Researcher: How does a nanobody grip a patch of greasy helical side chains when charged residues lie in and around it? That is the problem posed by our target, a NIF system FeS cluster assembly NifU N-terminal domain-containing protein from Verrucomicrobiota.

The target sequence is MTENSLHREIIELHAQNPHCKQKLEDFSRQGFFQSEKTGNQCDLQLLVVSGVITQVGYHLQGSALATAAASLLAIEIQGMNTADANRLAQHIVLYLMDSTDDSLPGDLCVYESIRRFPERFDCALLPWRTLLIALEE

The starting nanobody is QVQLQESGGGLVQAGGSLRLSCAASGNVRHIYKMGWYRQAPGKEREFVAGIKGSSTNYADSVKGRFTISRDNAKNTVYLQMNSLKPEDTAVYYCAAFNIIRMEDYWGQGTQVTVSS

This is the structural model for those sequences.
């Protein structure tokens, strides 16, 4: 399917050239999550200024898909206020877990293809679950 | 770990009312949605009512008779059951979904018996 081929290319590009894969020297929020199912880990750092996420950094031990998910996350949440970022993370988790019909913005549309493969959910959601933790405080 | 404790079950005459409660304790952070299911003898467990955020939904068999509500300060969900029928007789289970763990949690159940 042409749509599935496009989604695969987007995922591969982000896995190979991840955005914001860096350690921040100065950050105001941090989250860490390790999946019990896979052992994969995500450490996420955010610089928040006046309620807006201005910089993102992360370190991952995981699959290429998890790296692509972190890259997509970083692009989408930069410039977003923390409340909206929290709502987006909740939405993506539920999109896969509850099979909701709502569409997703931008290149997050690749989650339409991921949705068909439950074995991939842990990796695809790892950075988003970590973001929910980082935004708790 | 999240623990769910149901209460409020019992014996009631047909046409009567009961109010079930489900109190969540433990690591209740990130409980996104809660709901009620029921299981009659010899039947599969079936959905009754659910609540996530401000959104509620109901099984067709209970619409208009049952109302689900939530008290976030108490981490408690309620099921108001009106106009009860013998076919509502079942063990009622509370369920909760943790969005971080991506896991469902279940209570021990409370018996509701509706006599004719």
């Amino acid at each position: 399917m042409t749509e599935n081929s496009l989604h695969r290319e987007i995922i591969e590009l982000h896995a190979q050239n991840p955005h914001c894969k860096q350690k921040l020297e100065d950050f105001s929020r941090q989250g860490f999550f390790q999946s019990e199912k896979t052992g994969n880990q995500c450490d996420l750092q955010l610089l928040v200024v006046s309620g807006v996420i201005t910089q993102v950094g992360y370190h991952l031990q995981g699959s290429a898909l998890a790296t692509a998910a972190a890259s997509l996350l970083a692009i989408e949440i930069q410039g977003m206020n923390t409340a909206d970022a929290n709502r987006l993370a909740q939405h993506i988790v539920l999109y896969l877990m509850d099979s909701t019909d709502d569409s997703l913005p931008g290149d997050l549309c690749v989650y339409e293809s991921i949705r068909r493969f439950p074995e991939r959910f842990d990796c695809a959601l790892l950075p988003w679950r970590t973001l929910l933790i980082a935004l708790e405080e | 770990q999240v623990q769910l404790q149901e209460s409020g079950g019992g014996l009631v005459q047909a046409g009567g009312s009961l109010r079930l409660s489900c109190a969540a304790s433990g690591n209740v952070r990130h409980i996104y949605k809660m709901g009620w299911y029921r299981q009659a003898p010899g039947k599969e467990r079936e959905f009754v009512a659910g609540i996530k955020g401000s959104s509620t939904n109901y099984a067709d068999s209970v619409k208009g008779r049952f109302t689900i509500s939530r008290d976030n300060a108490k981490n408690t969900v309620y099921l108001q059951m009106n106009s009860l029928k013998p076919e509502d007789t079942a063990v009622y289970y509370c369920a909760a979904f943790n969005i971080i763990r991506m896991e469902d949690y279940w209570g021990q159940g409370t018996q509701v018996t509706v006599s004719s």

Modeller: All structures and effects on binding here are computational judgements of a predicted interface, not measurements. Numbering runs sequentially along each chain, without an antibody scheme. The binder's CDR3 lies against hydrophobic target residues including Val93, Leu94, Met97 and Leu132, while CDR1 reaches the target's Asp98 and Glu136.

Researcher: Tell me plainly whether leucine in place of the binder's Met102 helps or harms binding.

Modeller: It helps, by prediction, and this becomes the parent sequence. Leucine keeps methionine's contacts with the target's Met97, Leu125 and Arg129, while the binder's Phe97 takes over the contact with target Val93. A less flexible hydrophobic side chain may cost less to hold in place.

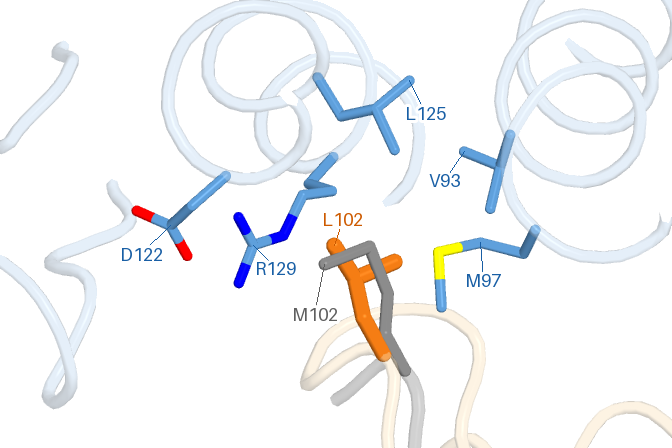
Leucine in place of Met102 near target Met97, Leu125 and Arg129, with the old side chain gray, the new one orange and target residues blue. These views use one predicted model apiece and draw its polar contacts as dashes; only those that persist from model to model count as bonds in the text.

Researcher: What would you expect from phenylalanine in place of Tyr32, leucine in place of Phe97, threonine in place of Arg101 and proline in place of Leu102?

Modeller: Probably much weaker binding, so the parent stays. No reliable complex emerges. Proline could distort CDR3, and leucine offers the target's Val93 and Met97 less surface than a ring, but neither mutation is isolated.

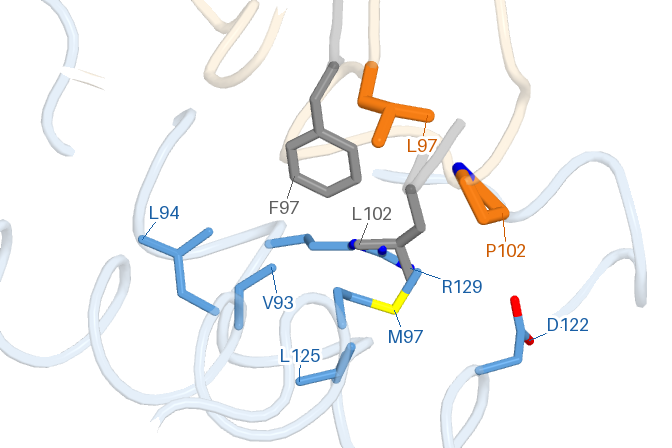
Proline in place of Leu102 and leucine in place of Phe97, near target Val93, Met97 and Arg129.

Researcher: With phenylalanine in place of Tyr32, tryptophan in place of Phe97, valine in place of Ile100 and threonine in place of Arg101, is binding more or less avid?

Modeller: More avid, the prediction suggests, and all four are carried forward. Phe32 still rests on the target's Gln90 and Leu94. Trp97 covers target Leu94 and Met97, and Val100 retains contact with target Phe33, Leu132 and Ile133, plus a backbone hydrogen bond to Arg129. Thr101 gives up a salt bridge to target Glu36, while the binder's Lys52 gains one to target Asp98. No single mutation can take the credit.

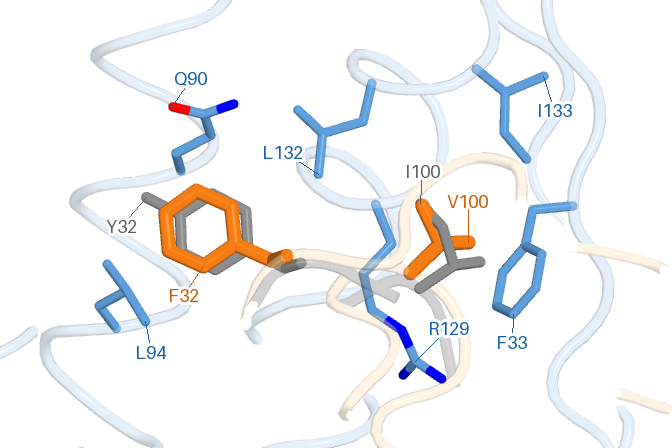
Valine in place of Ile100 and phenylalanine in place of Tyr32, near target Phe33, Leu94 and Ile133.

Researcher: Say we engineer in arginine in place of Lys52, threonine in place of Ile99, arginine in place of Leu102 and tyrosine in place of Glu103. Gain, loss or no real change?

Modeller: A large predicted loss, with no dependable binding mode, so none is kept. Ile99 and Leu102 lie against the target's Val93 and Met97 respectively, and polar replacements plausibly suit that greasy surface poorly.

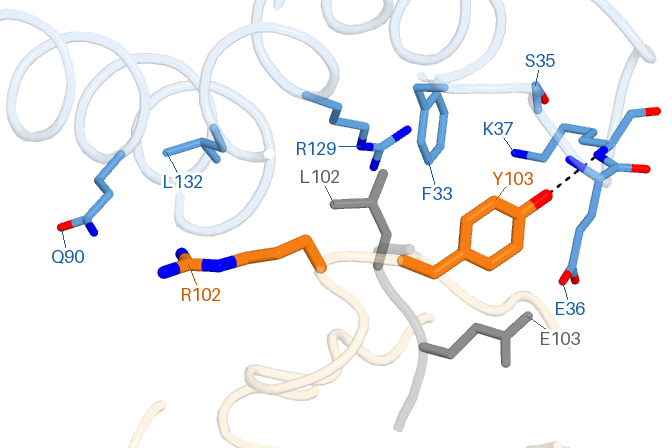
Arginine in place of Leu102 and tyrosine in place of Glu103, near target Glu36 and Arg129.

Researcher: Do tyrosine in place of Arg29, leucine in place of Ile99 and tyrosine in place of Val100 help or harm?

Modeller: They harm predicted binding badly and are dropped. The binder finds no convincing position. Arg29's salt bridge to target Glu136 is forfeited, and a ring may not fit where Val100 sits, though the causes cannot be separated.

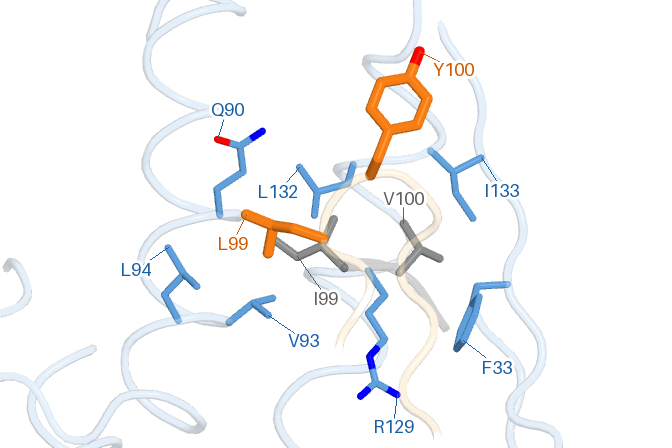
Leucine in place of Ile99 and tyrosine in place of Val100, near target Phe33, Val93 and Leu132.

Researcher: What would you expect from isoleucine in place of Val100 alone?

Modeller: Probably far weaker binding, so valine stays. One extra carbon leaves no trustworthy complex. Yet isoleucine sits here in the starting design, so its fit presumably depends on the surrounding mutations, which may leave less room against the target's Phe33, Leu132 and Ile133.

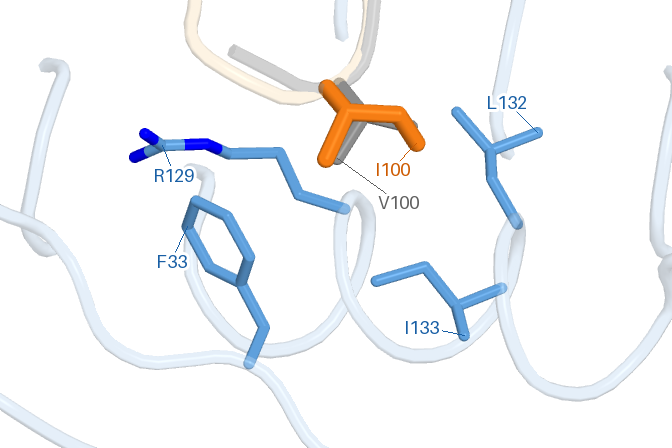
Isoleucine in place of Val100, near target Phe33, Leu132 and Ile133.

Researcher: After phenylalanine in place of His30, does the binder hold on more or less avidly?

Modeller: Apparently neither; predicted binding looks unchanged, and the parent stands. This CDR1 position loses its hydrogen bond to target Glu136 but adds contact with target Ile133, perhaps an even trade.

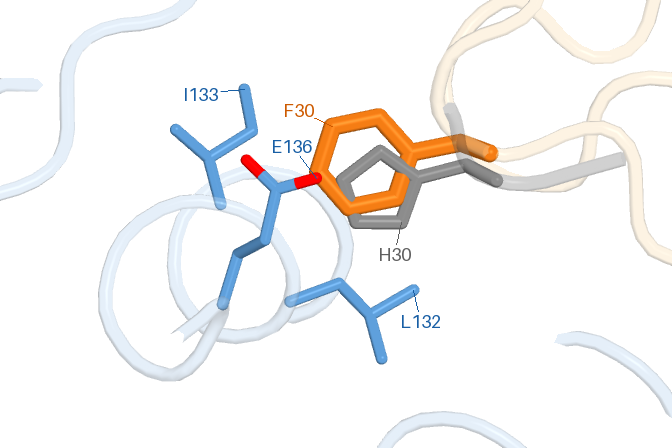
Phenylalanine in place of His30, near target Leu132, Ile133 and Glu136.

Researcher: Take tryptophan in place of Phe32, phenylalanine in place of Lys33 and isoleucine in place of Thr101. Gain, loss or no real change?

Modeller: A heavy computed loss, and the variant is discarded. No credible complex forms. Removing Lys33's charge sacrifices a salt bridge to target Asp98, and tryptophan may crowd target Gln90 and Leu94.

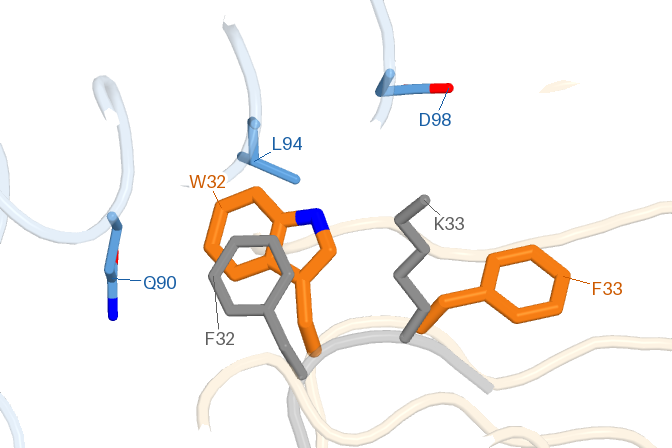
Tryptophan in place of Phe32 and phenylalanine in place of Lys33, near target Gln90, Leu94 and Asp98.

Researcher: Does glutamate in place of Lys52 help or harm?

Modeller: Neither, really, in the prediction, so lysine remains. This CDR2 residue loses its salt bridge to target Asp98 and now only grazes target Leu94. That bridge seems dispensable, perhaps because the binder's Lys33 already pairs with the same aspartate.

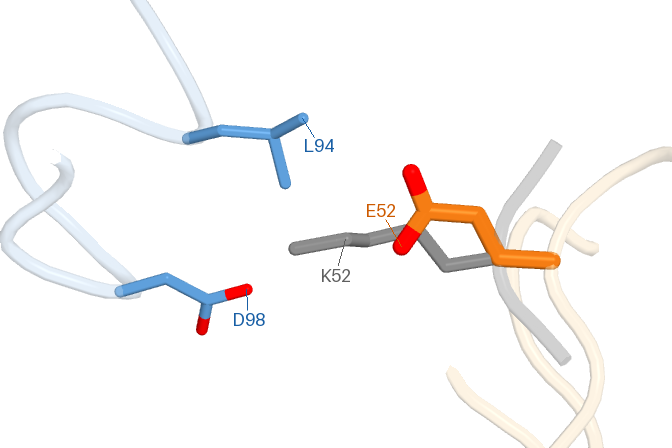
Glutamate in place of Lys52, near target Leu94 and Asp98.

Researcher: What would you expect from leucine in place of Lys52, leucine in place of Ile99 and methionine in place of Leu102?

Modeller: Probably weaker binding, so the parent is retained. Leu52 cannot pair with target Asp98, Leu99 trades target Leu132 for Leu94, and Met102 reaches further, to target Phe121 and Leu125. Broader contact need not mean a better fit, and isoleucine's branching may matter at position 99.

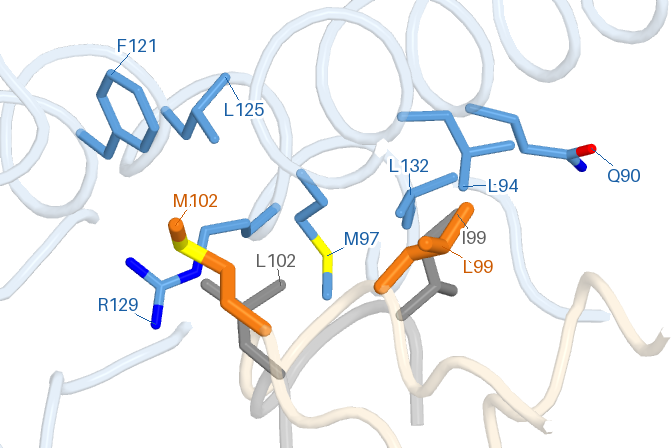
Leucine in place of Ile99 and methionine in place of Leu102, near target Leu94, Phe121 and Leu132.

Researcher: Is binding more or less avid with lysine in place of Thr101?

Modeller: Much the same, as modelled, and threonine stays. Both side chains only skim the target's Arg129, so the position seems to contribute little directly.

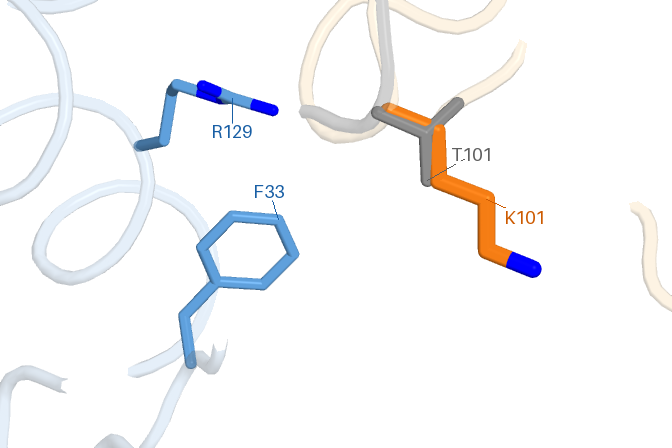
Lysine in place of Thr101, near target Phe33 and Arg129.

Researcher: Say we combine phenylalanine in place of His30, arginine in place of Lys33 and glutamate in place of Lys52. Gain, loss or no real change?

Modeller: A predicted gain, giving a new parent sequence. Phe30 again reaches target Ile133, and Arg33 preserves the salt bridge to target Asp98, although Glu52 puts a like charge nearby. Two of these mutations are neutral singly, which points to arginine, with its broad charged head, or to the combination.

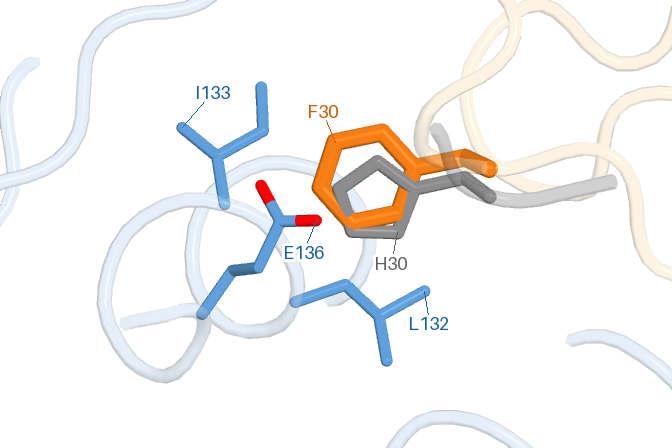
Phenylalanine in place of His30, near target Leu132, Ile133 and Glu136.

Researcher: Does tyrosine in place of Leu102 help or harm?

Modeller: It harms predicted binding greatly, so leucine is kept. Tyrosine touches target Met97 but loses target Arg129, and the binder's Trp97 loses its own contact with that methionine. The ring appears too bulky, disturbing the neighbouring packing.

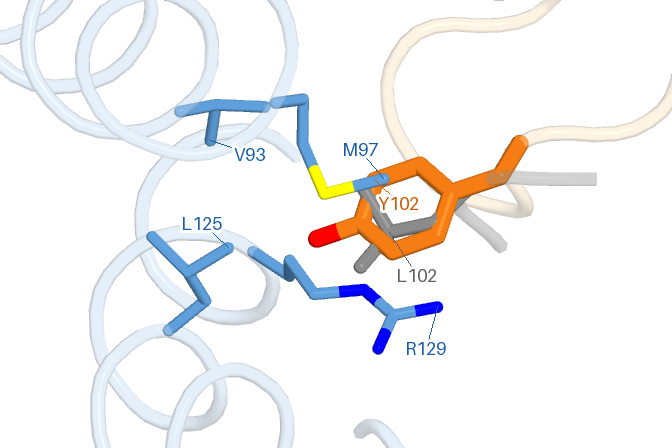
Tyrosine in place of Leu102, near target Met97 and Arg129.

Researcher: What would you expect from tyrosine in place of Phe32, glutamine in place of Arg33 and tyrosine in place of Thr101?

Modeller: Probably much weaker binding, and the parent stands. Tyr32 keeps the same partners and Tyr101 settles against target Phe33, but Gln33 has no stable contact and the binder's Leu102 leaves target Met97. The lost salt bridge to target Asp98 is a likely contributor.

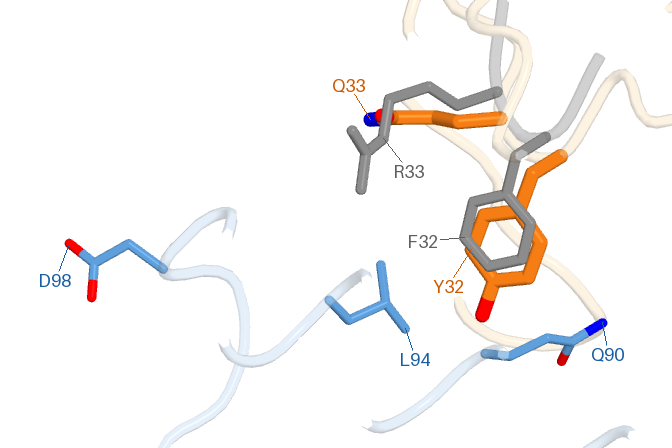
Tyrosine in place of Phe32 and glutamine in place of Arg33, near target Gln90, Leu94 and Asp98.

Researcher: With threonine in place of Val28, histidine in place of Phe30 and tyrosine in place of Thr101, is binding more or less avid?

Modeller: Less avid, the prediction suggests, so these are set aside. Position 28 makes no lasting contact either way. His30 regains its hydrogen bond to target Glu136 but loses target Ile133. Tyr101 again meets target Phe33 without evident benefit, though its own effect is not isolated.

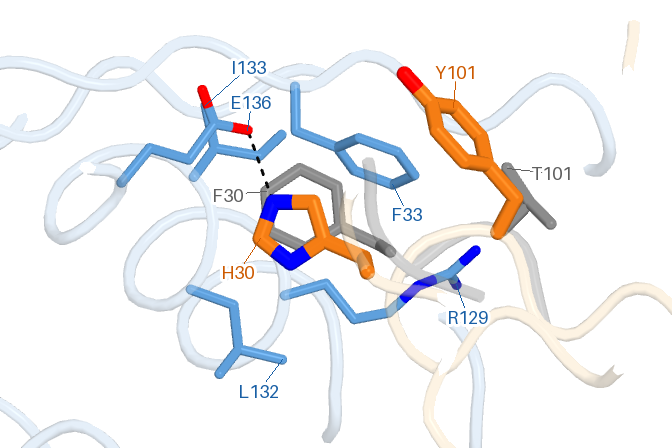
Histidine in place of Phe30 and tyrosine in place of Thr101, near target Phe33, Ile133 and Glu136.

Researcher: Take serine in place of Met34 and aspartate in place of Asn98. Gain, loss or no real change?

Modeller: A computed gain, and both are kept. Neither binder position touches the target consistently, before or after, so the contacts do not explain it. An effect on loop shape is possible.

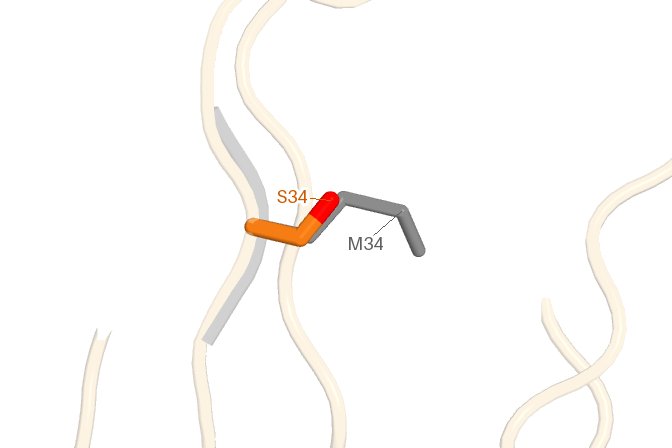
Serine in place of Met34, with no target residue close enough to be drawn.

Researcher: Which design comes out best overall?

Modeller: That variant, with a confidently modelled interface and far better predicted binding than the start.

Its sequence is QVQLQESGGGLVQAGGSLRLSCAASGNVRFIFRSGWYRQAPGKEREFVAGIEGSSTNYADSVKGRFTISRDNAKNTVYLQMNSLKPEDTAVYYCAAWDIVTLEDYWGQGTQVTVSS

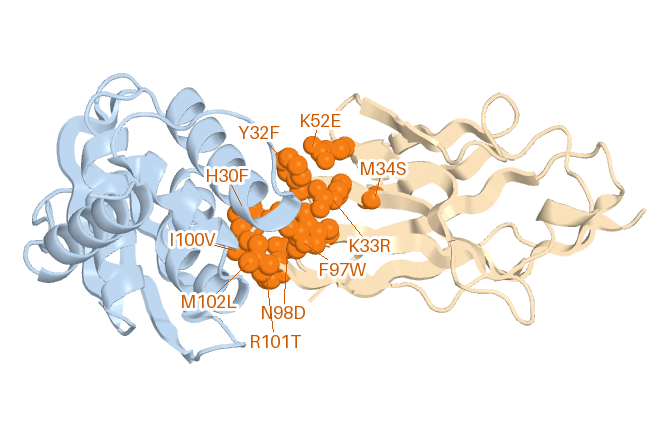
The whole final complex, with the target pale blue, the binder pale orange and side chains that differ from the start as orange spheres.

Researcher: What does this target want from a binder?

Modeller: The predictions favor closely fitted hydrophobic side chains in CDR3: Trp97 on the target's Leu94 and Met97, Ile99 on its Val93 and Leu132, a small Val100 against its Phe33 and Ile133, and Leu102 between its Met97 and Arg129. In CDR1 they favor rings at 30 and 32, with Arg29 and Arg33 pairing with the target's Glu136 and Asp98. Binder positions 52 and 101 tolerate a change of charge.

They argue against extra bulk at 100 or 102 in this setting. Less certainly, since those mutations come in groups, they disfavor replacing Ile99, putting proline or a charge at 102, and removing the positive charge at 29 or 33.